The target is a DUF1851 domain-containing protein from Vibrio.

Target sequence: MQFIWEVSDVEIDTLLPQWKWLLNPTGKPLYLTIMGDWLFGEVDGSISLLSVLDGTYETIASDFHEYNKMNKSQDWCDNVFLTSWYDLALEHGLQPKQDECLGWNLHPVIGGEFCMENLQVFTMKVYQSLMSQLHFQLQHANT

Starting binder: SKAFVLRKLLERYKSADPDVAELLKEFRRAEAAGELTKSVLSKMFRRLFAIMDEKGKEEFEAQ

Co-folded model of the target and the binder:
Amino acid sequence: MQFIWEVSDVEIDTLLPQWKWLLNPTGKPLYLTIMGDWLFGEVDGSISLLSVLDGTYETIASDFHEYNKMNKSQDWCDNVFLTSWYDLALEHGLQPKQDECLGWNLHPVIGGEFCMENLQVFTMKVYQSLMSQLHFQLQHANT
Amino acid sequence: SKAFVLRKLLERYKSADPDVAELLKEFRRAEAAGELTKSVLSKMFRRLFAIMDEKGKEEFEAQ
């Protein structure tokens, strides 16, 4: 399975609505990763990341030229996309199929460890729903 | 708090699967008994994620 791909209209329509609390206003969704993260193209040409690990929507590059230069760095990709965890998962026989992703059984933000025993294949739709709700409740828990 | 977040998730998904509704009952019993330790909460989070993923896979394959 590819690590990152151009999003389809089906993926946009079925997966992104649950993230509306975080994505207002937003650019155009461009890519989805096997870790469940999204890349967006903003009107000003910058590139933003929706991180399901952090529950954030943040600019990661000022334009596509900067993005293309940075995504050639293994260290940058590991930091931004967790590519080393994807590589390790494949070595251990975790191979997400179509409509699946890699995710954490106990999310690190609520005490899960970054280790192979905590990494698992999930249905993408289910994981997007769980992550959007988890982060929504975490960011609104003090009310 | 981690307990508050778990309760909200259980309530959100209880109608999706009766196993989630049962887990919510377990949560409320443990809450009333003062037994929502870090370990118990972690196990309940893992159970919720497993229930929802199993349901998702069943619905996907039924198409």

All structures and binding changes described here are computed predictions, not experimental observations.

## Round 1: positions 53 and 57

With histidine in place of the binder's Asp53 and methionine in place of Lys57, both on helix 3, predicted binding is greatly diminished. Asp53 hydrogen-bonds to the backbone and side chain of target Thr123, whereas histidine turns to Gln120 and the Val121 backbone. Position 57 only grazes the target either way, so losing the Thr123 bonds is the likelier cause.

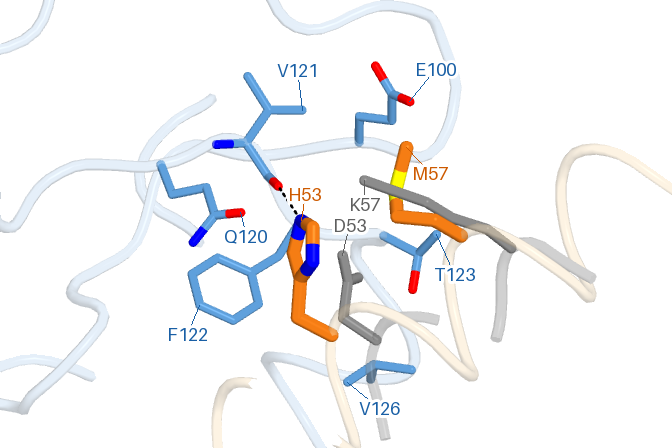
Histidine at 53 and methionine at 57 near target Gln120, Val121, Phe122 and Thr123, with old side chains gray, new ones orange and target residues blue. In every panel, a dashed line is a polar contact in that particular model; the text follows the consensus of the predictions, so the two can differ.

## Round 2: positions 45 and 53

Isoleucine in place of Phe45, with threonine in place of Asp53, is predicted to be very detrimental to binding. Phe45, on helix 3, normally covers the target's hydrophobic Leu106 and Ile110. Two beta-branched residues may suit this helix poorly, but the variant has no reliable pose to inspect.

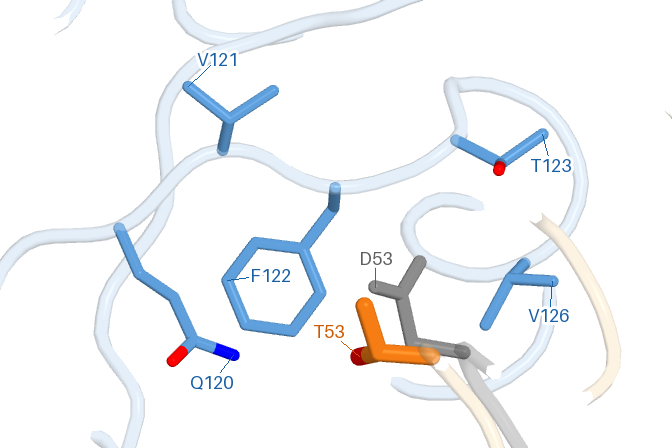
Threonine in place of Asp53, with target Phe122 and Thr123.

## Round 3: positions 13 and 42

Compared with the running best, the binder carrying phenylalanine in place of Tyr13 and asparagine in place of Ser42 shows a gain in predicted affinity. On helix 1, Phe13 gives up tyrosine's hydrogen bonds to target Ser129 but still lies against Ser129, Leu130 and Gln133. On helix 3, Asn42 rests on target Leu106, which serine scarcely reaches. Either could account for the gain, and both are carried forward.

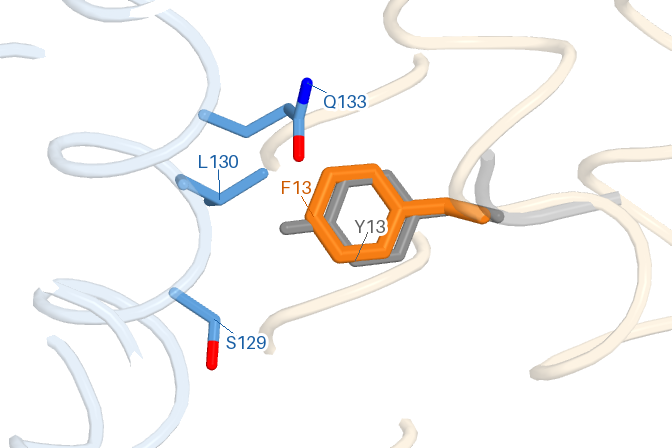
Phenylalanine in place of Tyr13, with target Ser129, Leu130 and Gln133.

## Round 4: positions 12 and 59

With histidine in place of Arg12 and aspartate in place of Glu59, modelled binding is enhanced. Arg12 simply leans on target Gln133, while histidine keeps that contact and adds a hydrogen bond. Position 59 makes no lasting target contact in either form, which points to His12 without proving it. Both substitutions join the running best.

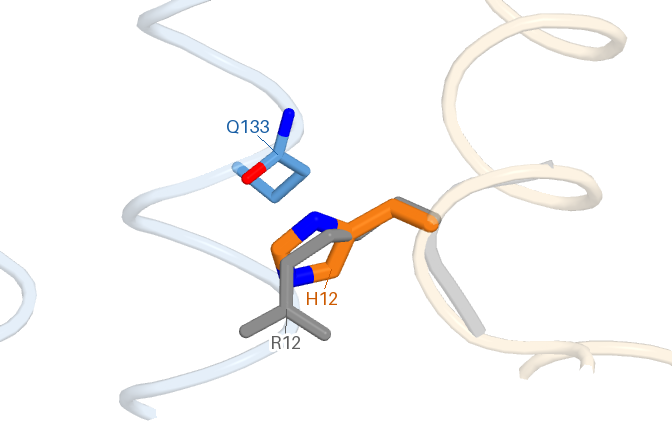
Histidine in place of Arg12, with target Gln133.

## Round 5: positions 45 and 53

Leucine in place of Phe45, with glycine in place of Asp53, appears highly detrimental to predicted binding. Leucine still meets target Leu106 and Ile110, though with less surface to offer. Glycine loses the bond to the target's Thr123 backbone, and binder Phe49 parts from target Phe122. Glycine may also loosen helix 3, but the two substitutions cannot be separated.

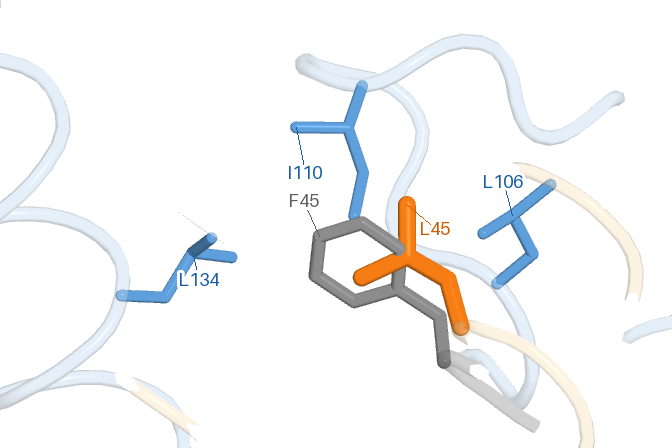
Leucine in place of Phe45, with target Leu106, Ile110 and Leu134.

## Round 6: positions 8 and 13

Against the running best, the binder with glutamate in place of Lys8 and tyrosine in place of Phe13 shows essentially no change in computed affinity. Position 8 lies against target Gln137 with either charge. Tyrosine hydrogen-bonds to target Ser129 and the Leu130 backbone, perhaps only repaying the cost of taking its hydroxyl out of water. Neither is kept.

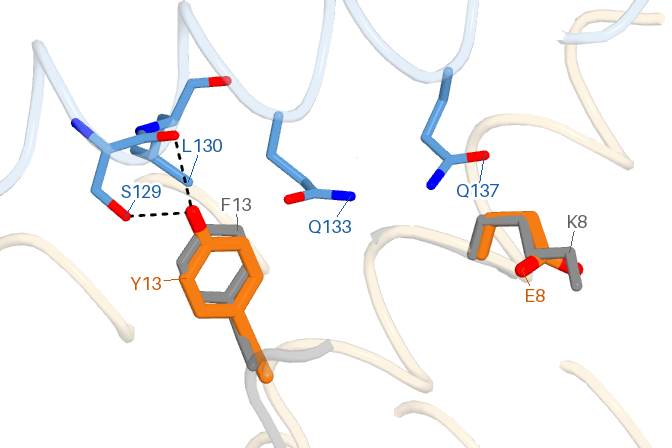
Tyrosine at 13 and glutamate at 8, with target Ser129, Leu130, Gln133 and Gln137.

## Round 7: positions 9 and 57

With phenylalanine in place of Leu9 and arginine in place of Lys57, predicted binding falls sharply. The contacts explain little: Phe9 meets the same target residues as leucine, Gln133, Leu134 and Gln137, and Arg57 even gains a salt bridge to target Glu100 and a bond to the Val121 backbone. Binder Phe13 does lose touch with target Ser129, so the bulkier ring may displace helix 1.

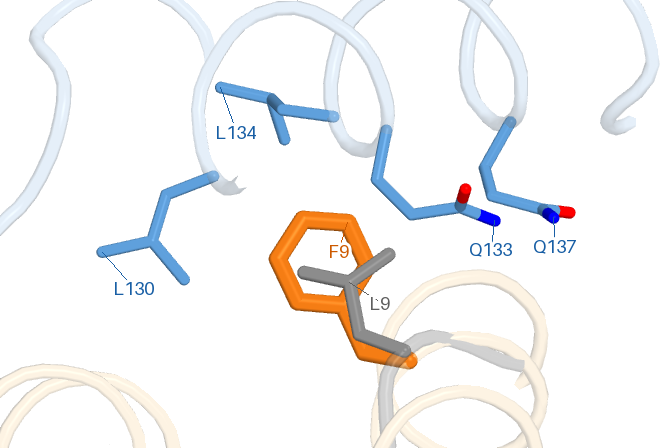
Phenylalanine in place of Leu9, with target Gln133, Leu134 and Gln137.

## Round 8: positions 9 and 13

Tryptophan in place of Leu9, with histidine in place of Phe13, is expected to be severely detrimental to binding. The complex cannot be modelled with confidence. These positions normally face the same target helix, where tryptophan may be too large and histidine too polar for the surface around Leu130 and Leu134.

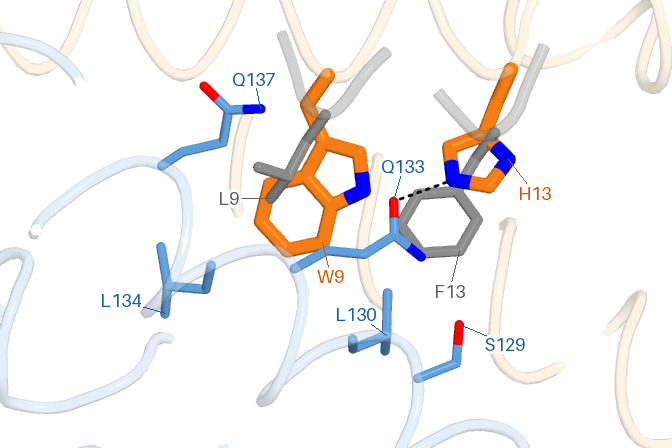
Tryptophan at 9 and histidine at 13, with target Leu130, Gln133 and Leu134.

## Round 9: positions 45 and 56

Relative to the running best, the binder carrying arginine in place of Phe45 and lysine in place of Gly56 shows a large loss of predicted affinity. No dependable pose emerges. Plausibly, arginine's charge is unwelcome on target Leu106 and Ile110, and lysine may lack room where glycine skims target Thr123 and Val126.

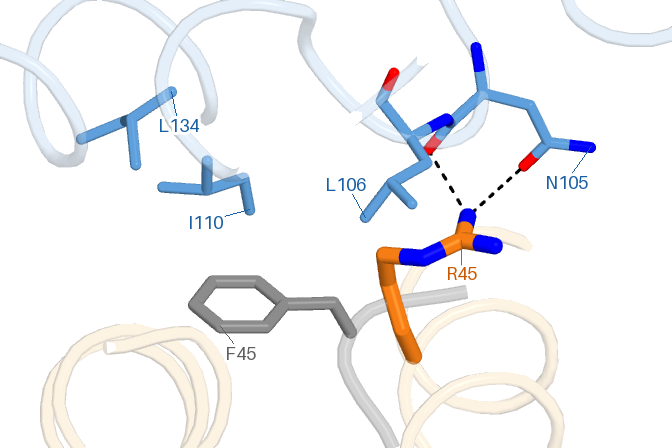
Arginine in place of Phe45, with target Leu106 and Ile110.

## Round 10: positions 45 and 60

With serine in place of Phe45 and valine in place of Phe60, computed binding is much diminished. Small, polar serine hardly reaches target Leu106 and Ile110, and valine gives up Phe60's contact with target Asp99. Uncovering the hydrophobic patch is a likely cost, although both rings go at once.

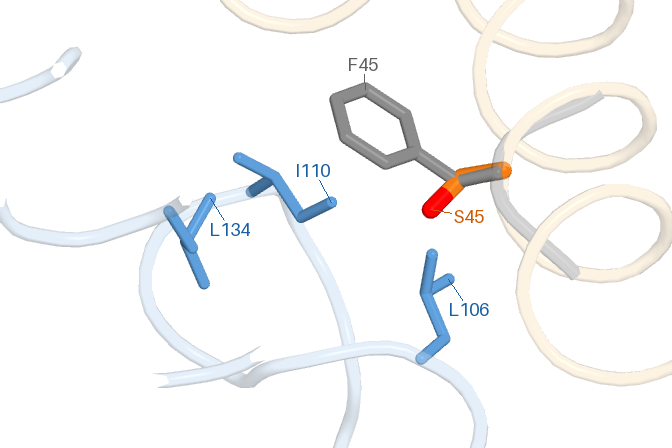
Serine in place of Phe45, with target Leu106, Ile110 and Leu134.

## Round 11: positions 4 and 13

Aspartate in place of Phe4, with tyrosine in place of Phe13, appears inconsequential for predicted binding. Phe4's contact with target Ala141 disappears, suggesting it is dispensable, and tyrosine again bonds to target Ser129 and Leu130 without evident benefit. Neither is kept. If the two rings at 13 are equivalent, the gain in round 3 may owe more to Asn42.

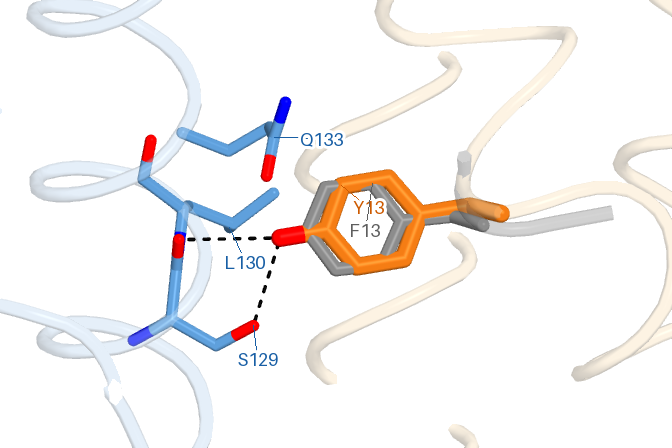
Tyrosine in place of Phe13, with target Ser129, Leu130 and Gln133.

## Round 12: positions 2 and 13

Compared with the running best, the binder with aspartate in place of Lys2 and leucine in place of Phe13 shows a steep drop in modelled affinity. Its placement on the target is uncertain. Lys2 normally lies along target Ile110 and hydrogen-bonds to its backbone, which a short, acidic side chain is unlikely to manage. Leucine may also cover target Leu130 less well than a ring.

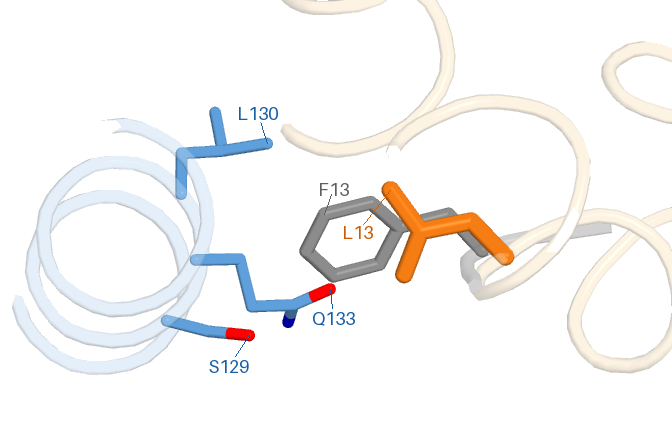
Leucine in place of Phe13, with target Ser129, Leu130 and Gln133.

## Round 13: positions 12 and 53

With arginine in place of His12 and asparagine in place of Asp53, predicted binding is about the same. Arginine forfeits the hydrogen bond to target Gln133. Asparagine, whose amide can donate as well as accept, keeps the bond to the target's Thr123 backbone and also engages the Val121 backbone. A loss and a gain may be cancelling, and the running best stands.

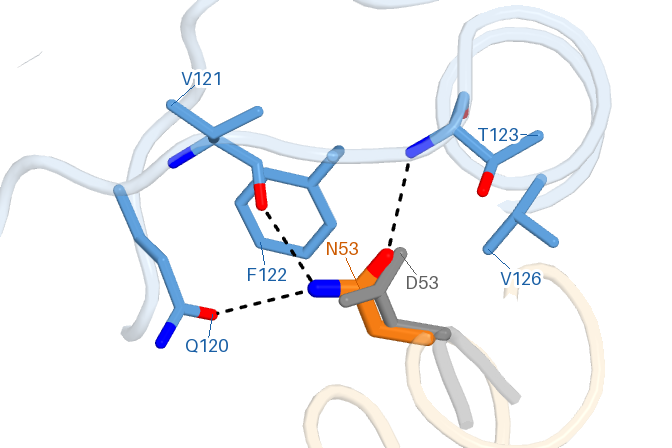
Asparagine in place of Asp53, with target Val121, Phe122 and Thr123.

## Round 14: positions 42 and 49

Tryptophan in place of Asn42, with tyrosine in place of Phe49, is predicted to harm binding greatly. Phe49 sits among the target's nonpolar Phe122, Leu130 and Met131; tyrosine leaves Leu130 and Met131 and bonds to the Val121 backbone. Trp42 trades target Leu106 for Asn105 and Asn118. Helix 1 also loses its bond to target Ile110 and some packing against Gln137, suggesting that the whole binder shifts.

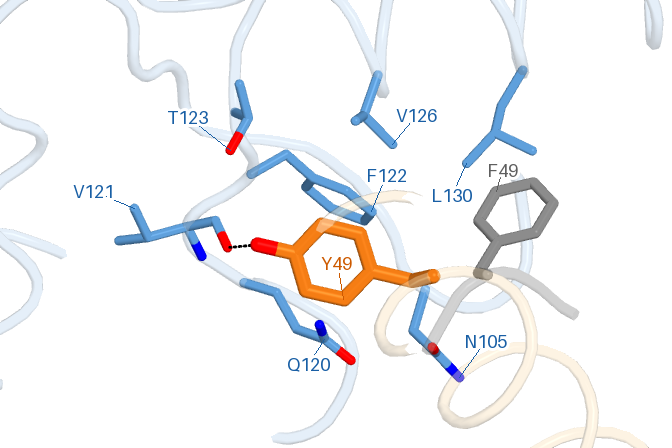
Tyrosine in place of Phe49, with target Val121, Phe122, Val126 and Leu130.

## Round 15: positions 8 and 56

Against the running best, the binder carrying glutamate in place of Lys8 and leucine in place of Gly56 shows a large loss of computed affinity. Glu8 still touches target Gln137 and is tolerated in round 6, so suspicion falls on Leu56. It meets target Gln120 while binder Phe60 leaves target Asp99, as though the added bulk pushes this end of helix 3 aside.

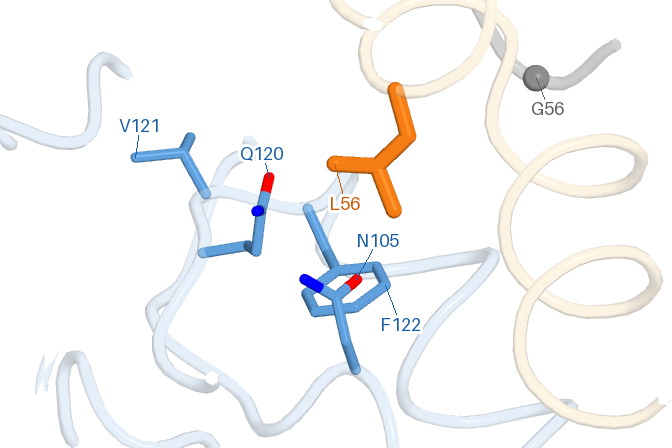
Leucine in place of Gly56 near target Gln120, Val121 and Phe122, with the old binder laid onto the new pose.

## Round 16: positions 46 and 53

With isoleucine in place of Arg46 and asparagine in place of Asp53, predicted binding is enhanced. Isoleucine keeps arginine's contact with target Leu106 and is a more natural partner for that nonpolar side chain. Asn53 again bridges the target's Val121 and Thr123 backbones, this time with binder His12 retained. Both may contribute, and both are carried forward.

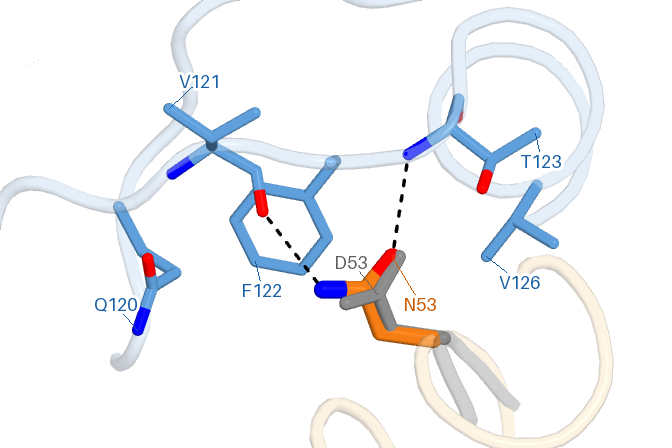
Asparagine in place of Asp53, with target Val121, Phe122 and Thr123.

## Round 17: positions 49 and 52

Tyrosine in place of Phe49, with isoleucine in place of Met52, appears strongly detrimental to modelled binding. Here tyrosine keeps target Leu130 and Met131 but exchanges Phe122 for Asn105, while Ile52 retains target Leu130 and adds Val126. Both Tyr49 variants abandon part of the nonpolar cluster, so the hydroxyl probably fits badly, though it is never tested alone.

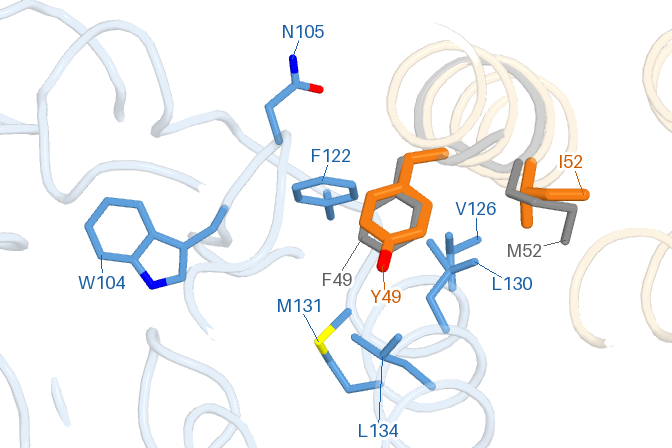
Tyrosine at 49 and isoleucine at 52, with target Asn105, Phe122, Val126, Leu130 and Met131.

## The final design and what the target favors

The overall best is the binder from round 16, which carries His12, Phe13, Asn42, Ile46, Asn53 and Asp59. It is predicted to bind far better than the starting design, with a confidently modelled interface.

Final binder: SKAFVLRKLLEHFKSADPDVAELLKEFRRAEAAGELTKSVLNKMFIRLFAIMNEKGKEDFEAQ

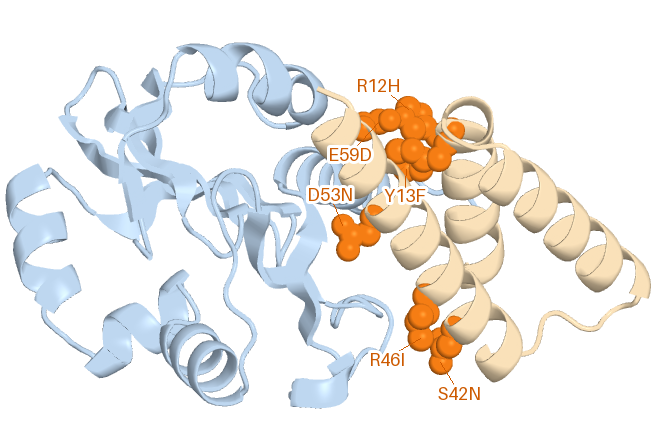
The final complex, with the target pale blue, the binder pale orange and side chains that differ from the start as orange spheres.

Since the substitutions come in pairs, preferences at single positions are inferences. On binder helix 3, the predictions favor a hydrophobic face: Phe45 over target Leu106 and Ile110, Ile46 and the flanking Asn42 against Leu106, and Phe49 among target Phe122, Leu130 and Met131, with Met52 alongside. They also favor a short polar side chain at binder position 53 that bonds to the target's Thr123 backbone, with asparagine reaching Val121 too, and glycine at binder position 56.

On helix 1, they favor Lys2 against target Ile110, a moderately sized Leu9 against target Leu134, His12 bonded to target Gln133, and phenylalanine or tyrosine at 13 over target Leu130. Binder positions 4 and 8 seem tolerant.

The predictions argue against smaller or charged residues at binder position 45, a hydroxyl on the ring at 49, and extra bulk at 9 or 56. They also give no reason to accept a new hydrogen bond or salt bridge at the expense of the central packing.